The target was the ATP-cone domain of the transcriptional repressor NrdR from Neorickettsia sennetsu.

Target sequence: IKVIKKNGSCESFDREKAMRSVEVALRKRPVTRERVDELMNSVIYKIERIHDAKITAKVIGELIMEELATLDKVAFIRFASVYMNFENEKD

Starting minibinder sequence: MSEELKKMKKELKITFKKDPEDAKEMGEQFAELQGSGKFKKLLEKSPIAKKQFEIAVKAFELVMAEQ

The predicted pose of the binder on its target:
């Protein structure tokens, strides 16, 4: 899986980084590690089906948000808040 | 009131009873997200996320109004 950076370069998808972001959102939530792994596998599966699309951190964040929205709405809000701060502050 | 909204409202009541600090944090997070044009634009690109956010906001408002 390759991710397009802002400068146009292409790098491998960093699963560990994505997992850490999701785990932060799920802190204090009653969600098992198994369900978190399933979420990440589902996200990766969807990314692999986007063979013609440019894959960016933005697209990955959106897919994670969609999965979280059905998994735990509280975690969804926390993830969205963190995600938006990264996007807004680094501009 | 939709079934999804009723479920979320109940879930928020339980969550806030278990950890009142979460209620304060979530209120701040909703305010930040509702004021973010970037977030609004992102939700327009994802119908699933948009629907779930709207349900969460309405549920939160109803819970706080009952307090």
């Amino acid at each position: 899986i390759k991710v397009i950076k802002k400068n146009g370069s292409c790098e491998s998808f960093d699963r560990e980084k994505a997992m850490r972001s999701v785990e932060v959102a799920l802190r204090k939530r009653p969600v098992t590690r198994e369900r978190v792994d399933e979420l990440m596998n589902s996200v990766i599966y969807k990314i692999e089906r986007i063979h013609d699309a440019k894959i960016t951190a933005k697209v990955i964040g959106e897919l994670i948000m969609e999965e979280l929205a059905t998994l735990d709405k509280v975690a969804f809000i926390r993830f969205a808040s963190v995600y938006m701060n990264f996007e807004n502050e680094k501009d | 009131m939709s079934e999804e909204l009723k479920k979320m409202k109940k879930e928020l009541k339980i969550t806030f009873k278990k950890d009142p600090e979460d209620a304060k944090e979530m209120g701040e997070q909703f305010a930040e997200l509702q004021g973010s044009g970037k977030f609004k634009k992102l939700l327009e690109k994802s119908p699933i996320a948009k629907k779930q956010f709207e349900i969460a906001v309405k549920a939160f408002e109803l819970v706080m109004a009952e307090q």

No experimental measurements entered this work; every structure and every effect on binding was a computed prediction.

The first variant combined E25→D and L33→E in helix 2 of the starting binder, the initial reference. E25 had no stable target contact, whereas L33 lay against target I77 and A80. Predicted binding of this variant was far weaker than that of the reference. No reliable placement on the target was obtained. Burying a carboxylate against nonpolar residues was the likely cause, although the mutations were not separated.

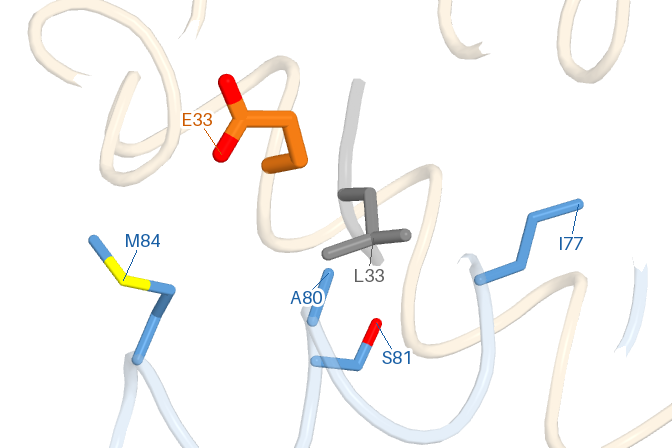
L33→E near target I77, A80, S81 and M84, with the old side chain in gray, the new one in orange and target residues in blue. The close-ups each come from a single predicted structure, whose polar contacts are dashed; the text counts only contacts that most of the models share.

L42→S in helix 3 was paired with F53→G in helix 4. L42 had contacted target E62, M65 and Y83, and F53 had contacted target F76 and I77. Binding after these mutations was computed to be much weaker. The complex could not be modelled with confidence. Both mutations removed large hydrophobic side chains, and either could have undermined the interface or the binder's fold.

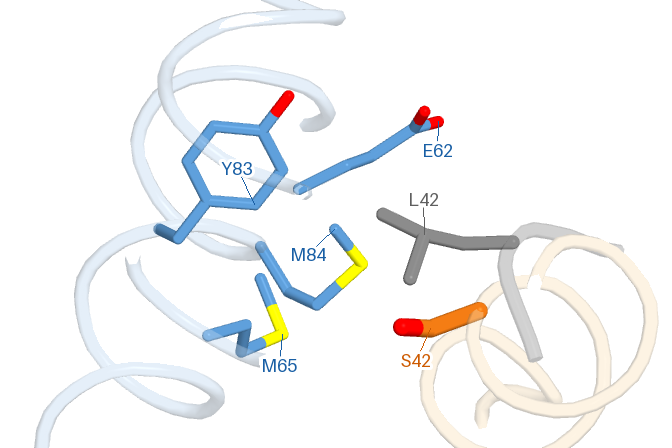
L42→S, with the variant superimposed on the reference pose, near target E62, M65, Y83 and M84.

Q52→W replaced a helix 4 glutamine that rested on target A69 and K73 and hydrogen-bonded to the latter. The resulting complex was predicted to be less tight than the reference. W52 touched the same residues without the hydrogen bond, and binder S46 lost its packing against target E66. The bulky ring apparently did not make up for the polar interaction.

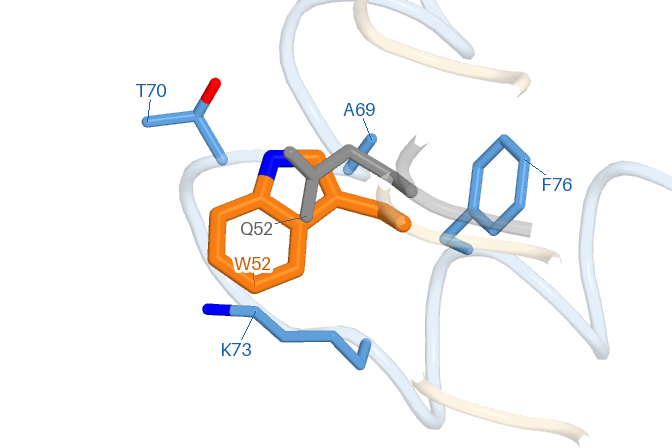
Q52→W beside target A69, T70, K73 and F76.

L33→N changed only the helix 2 leucine that faced target I77 and A80. In its presence, modelled binding appeared greatly diminished. The binder's position was too uncertain to assign contacts. Asparagine is close to leucine in size but polar, which suggested that this patch required a hydrophobic partner.

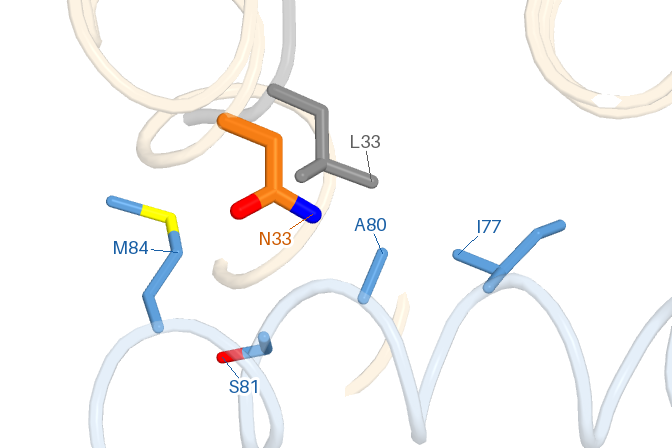
L33→N with target I77, A80, S81 and M84.

L42→F introduced an aromatic ring at the helix 3 position adjoining target E62, M65 and Y83. Once it was made, the binder was expected to grip the target more tightly than the reference did. F42 kept target E62 and M65 and exchanged Y83 for E66 and F76. Target F76 also gained binder F39 as a partner while losing A49 and F53. The larger side chain probably filled the site better and formed an aromatic cluster. This variant became the reference.

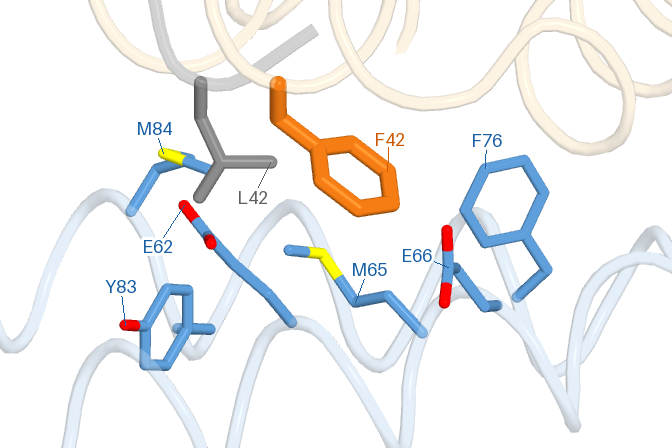
L42→F among target E62, M65, E66, F76, Y83 and M84.

M26→Y altered a helix 2 residue in contact with target V74. When this variant was assessed, its predicted binding was weaker than that of the reference. Y26 reached target V74 and I77, while binder Q29 lost target I77 and binder L33 gained target S81. The rigid ring may have crowded Q29, but the contacts gave no clear explanation.

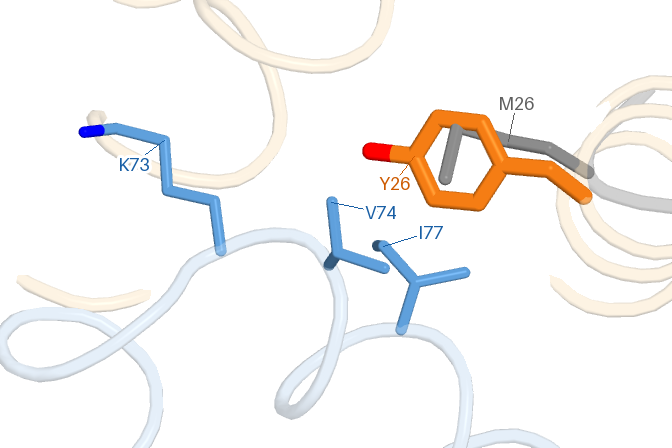
M26→Y next to target K73, V74 and I77.

F42→N replaced the helix 3 ring that lay against target E62, M65, E66 and F76. Computed binding after this mutation was far weaker. N42 formed a hydrogen bond to target E87 in place of that packing. Binder Q29, E32 and F39 also lost interactions with target S81, N85 and F76, respectively. A small amide presumably could not cover the nonpolar surface of target M65 and F76.

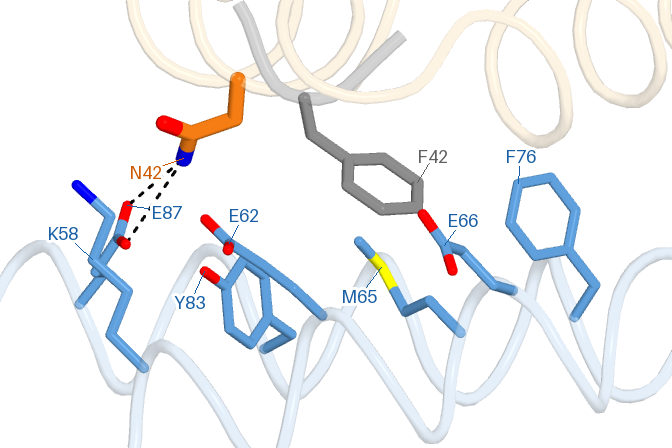
F42→N with target K58, E62, M65, E66, F76, Y83 and E87.

E32→D shortened a helix 2 side chain that hydrogen-bonded to target S81 and N85. The complex was predicted to be about as tight as the reference. D32 only grazed those residues, and binder K38 lost its hydrogen bond to target N88, while binder L33 gained target S81 and M84. The lost bonds either mattered little or were offset by the added packing.

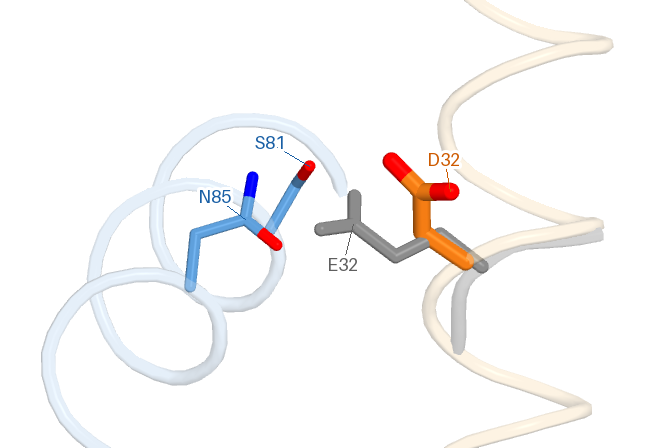
E32→D opposite target S81 and N85.

I48→E placed a charge at a helix 4 position in marginal contact with target T70. With this mutation present, predicted binding appeared essentially unaffected. E48 settled more closely against T70. The position probably lay at the rim of the interface, where a carboxylate could remain solvated.

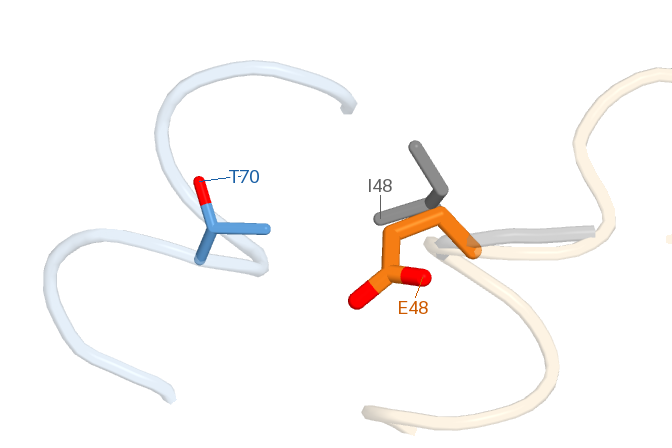
I48→E beside target T70.

I55→N and A56→Q changed adjacent helix 4 residues, both of which touched target K73. With both made, the binder was expected to hold the target more loosely than the reference did. N55 had no persistent contact, whereas Q56 met target K73 and I77 and hydrogen-bonded to the K73 backbone. Binder M26 and Q29 gained target I77 and R78, respectively, but binder Q52 lost its hydrogen bond to K73. Disruption around this lysine may have outweighed the gains, though neither mutation was tested alone.

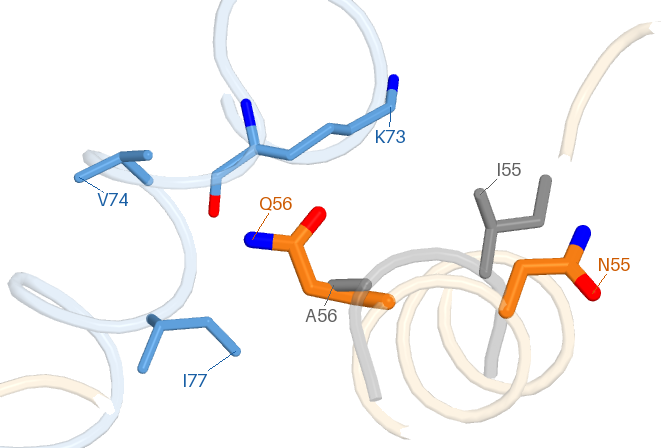
I55→N and A56→Q near target K73, V74 and I77.

I48→M put a longer, flexible side chain at the helix 4 site that skimmed target T70. Predicted binding of this variant was on par with that of the reference. M48 spread across target E66, A69 and T70, suggesting that extra contact along this edge was worth little.

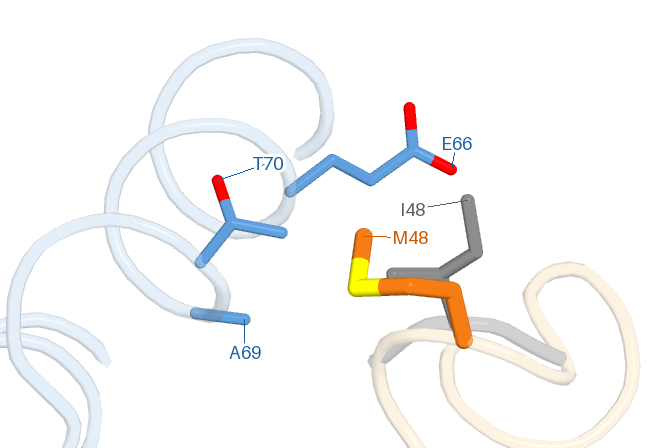
I48→M with target E66, A69 and T70.

F39→V in helix 3 was combined with A49→V in helix 4. F39 had nestled against target F76, A80 and M84, while A49 had scarcely reached target A69 and F76. Modelled binding after these mutations was much weaker. V39 retained only target M84, V49 met target E66 and F76, and the binder shifted, losing hydrogen bonds to target S81 and N88 as its packing rearranged. Removal of the ring, added bulk at position 49, or both could have been responsible.

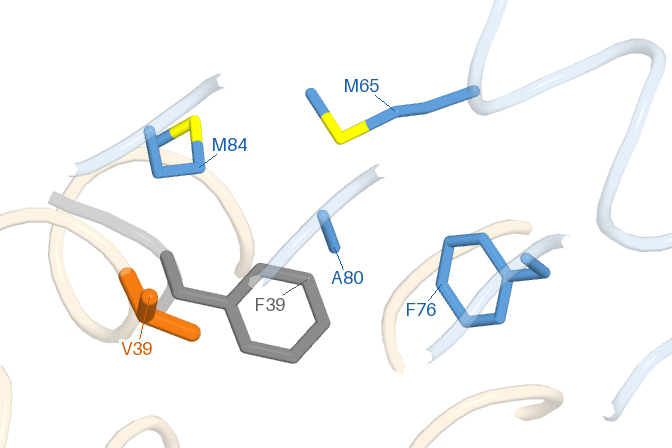
F39→V near target M65, F76, A80 and M84.

K38→M removed the charge from a helix 3 residue that hydrogen-bonded to target N88. The modelled complex held together about as tightly as the reference. M38 instead lay against target M84 and E87, apparently trading a polar interaction for packing of similar value.

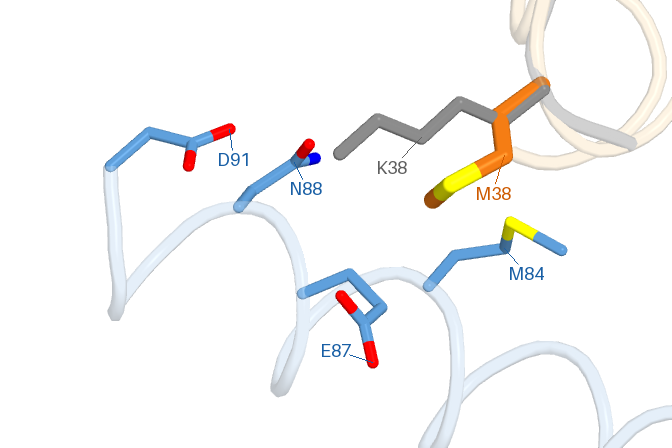
K38→M among target M84, E87, N88 and D91.

T15→M in helix 1 accompanied E32→I in helix 2. T15 had hydrogen-bonded to target R29, and E32 to target S81 and N85. In the presence of both mutations, predicted binding appeared enhanced. M15 contacted target V74, and I32 rested on target S81 and N85. Binder D22 moved its salt bridge from target R78 to K28, binder Q29 and L33 gained target R78 and S81, respectively, and binder K38 lost its bond to target N88. Broader nonpolar coverage plausibly helped, but neither mutation could be credited alone. Both were carried forward with F42 as the new reference.

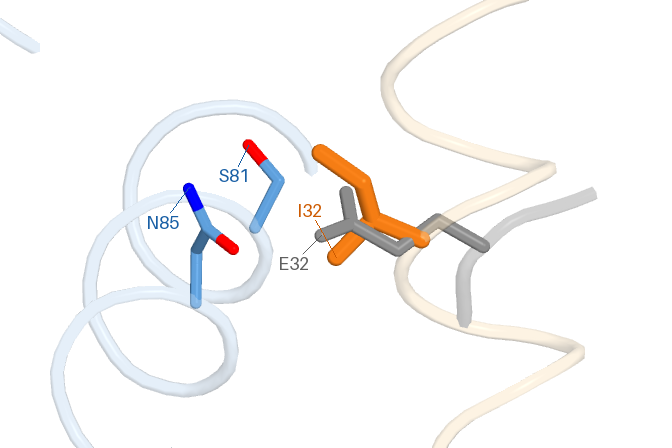
E32→I opposite target S81 and N85.

F39→H exchanged the helix 3 phenyl ring facing target F76, A80 and M84 for an imidazole. Once this was done, the binder was predicted to grip far more loosely than the reference did. H39 kept only M84. Binder Q29 lost target I77 and R78, although other helix 2 contacts formed with target R78 and N85. The smaller, more polar ring seemed a poor match for this hydrophobic site despite being aromatic.

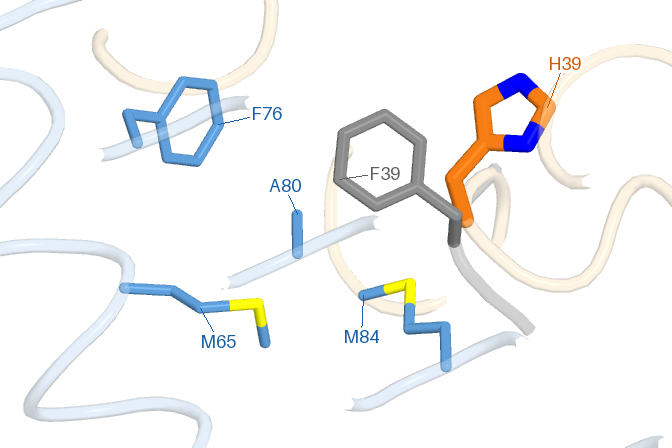
F39→H with target M65, F76, A80 and M84.

L33→M in helix 2 was made together with F42→D in helix 3. L33 had covered target I77, A80, S81 and M84, and F42 had covered target E62, M65, E66 and F76. Binding afterwards was computed to be far weaker. M33 preserved the leucine's contacts, whereas D42 lost the ring's packing and formed a salt bridge to target K58 while sitting near the like-charged target E62. This pointed to D42 as the likelier cause, although M33 was not examined separately.

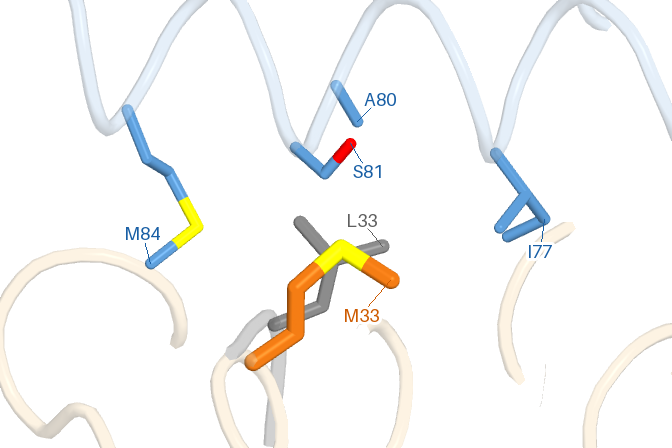
L33→M against target I77, A80, S81 and M84.

D19→L replaced a binder loop residue that formed a salt bridge with target K28. The complex was predicted to be roughly as tight as the reference. L19 hardly reached K28, and binder D22 also lost its bridge to that lysine, while binder E4 gained one to target K73. These probably exposed ion pairs seemed either minor or interchangeable.

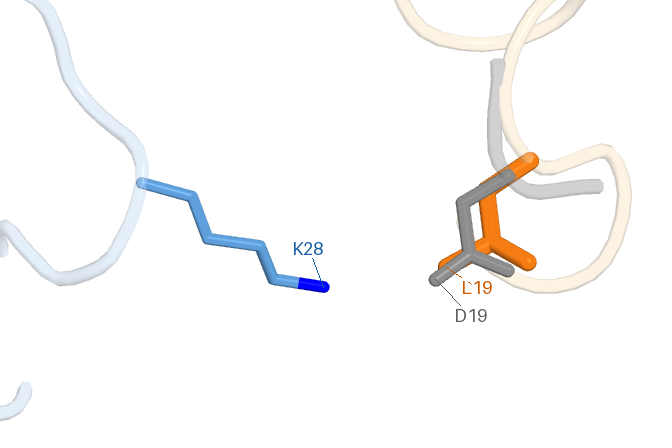
D19→L beside target K28.

M8→G removed a helix 1 side chain that leaned on target K73. With glycine present, computed binding appeared largely unaffected. G8 made no lasting target contact, and binder K38 no longer touched target E87. Both contacts were therefore likely to be peripheral.

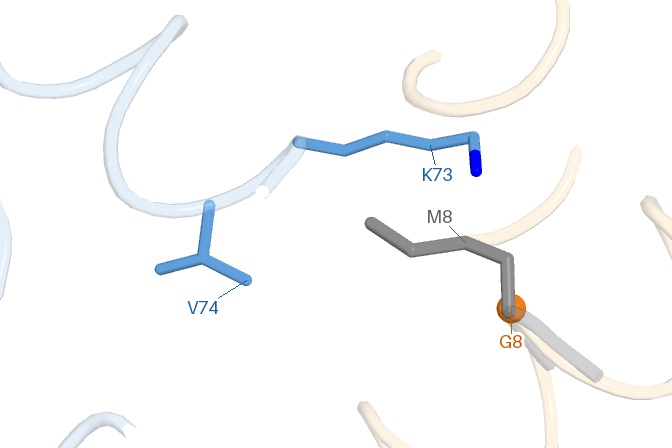
M8→G near target K73 and V74.

I32→V trimmed the helix 2 residue lying on target S81 and N85. Once it was made, the binder was expected to hold the target about as firmly as the reference did. V32 retained the same partners, although binder K38 lost contact with target E87. The smaller branched side chain apparently sufficed for this surface.

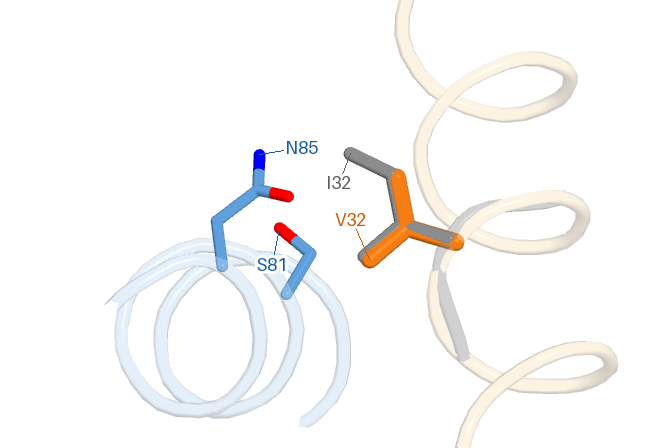
I32→V with target S81 and N85.

The best design overall carried T15→M, E32→I and L42→F. It was predicted to bind far more strongly than the starting design, and its interface was modelled with confidence.

Final sequence: MSEELKKMKKELKIMFKKDPEDAKEMGEQFAILQGSGKFKKFLEKSPIAKKQFEIAVKAFELVMAEQ

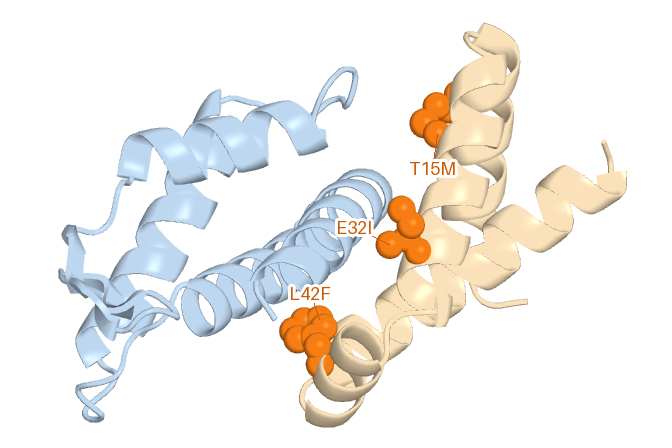
The whole final complex, with the target in pale blue, the binder in pale orange and the side chains that differ from the start as orange spheres.

Taken together, the predictions favored a hydrophobic core of binder positions 33, 39 and 42 over target M65, F76, I77, A80 and M84. Leucine suited position 33, and phenylalanine suited 39 and outperformed leucine at 42. Binder F30 and F53 adjoined this core at target I77, although their individual contributions were not tested. Around it, the predictions favored flexible M26 on target V74, a hydrogen-bonding Q52 at target K73, and retention of the nonpolar pair I55 and A56. They also favored M15 in combination with a branched nonpolar residue, isoleucine or valine, at position 32.

The changes most disfavored in the models were polar, charged or small residues in the core, since every variant containing one fared far worse. Large aromatic rings at 26 and 52 carried a lesser predicted cost. Binder positions 8, 19, 38 and 48 tolerated the substitutions tried, but added contacts at this periphery brought no predicted gain in binding.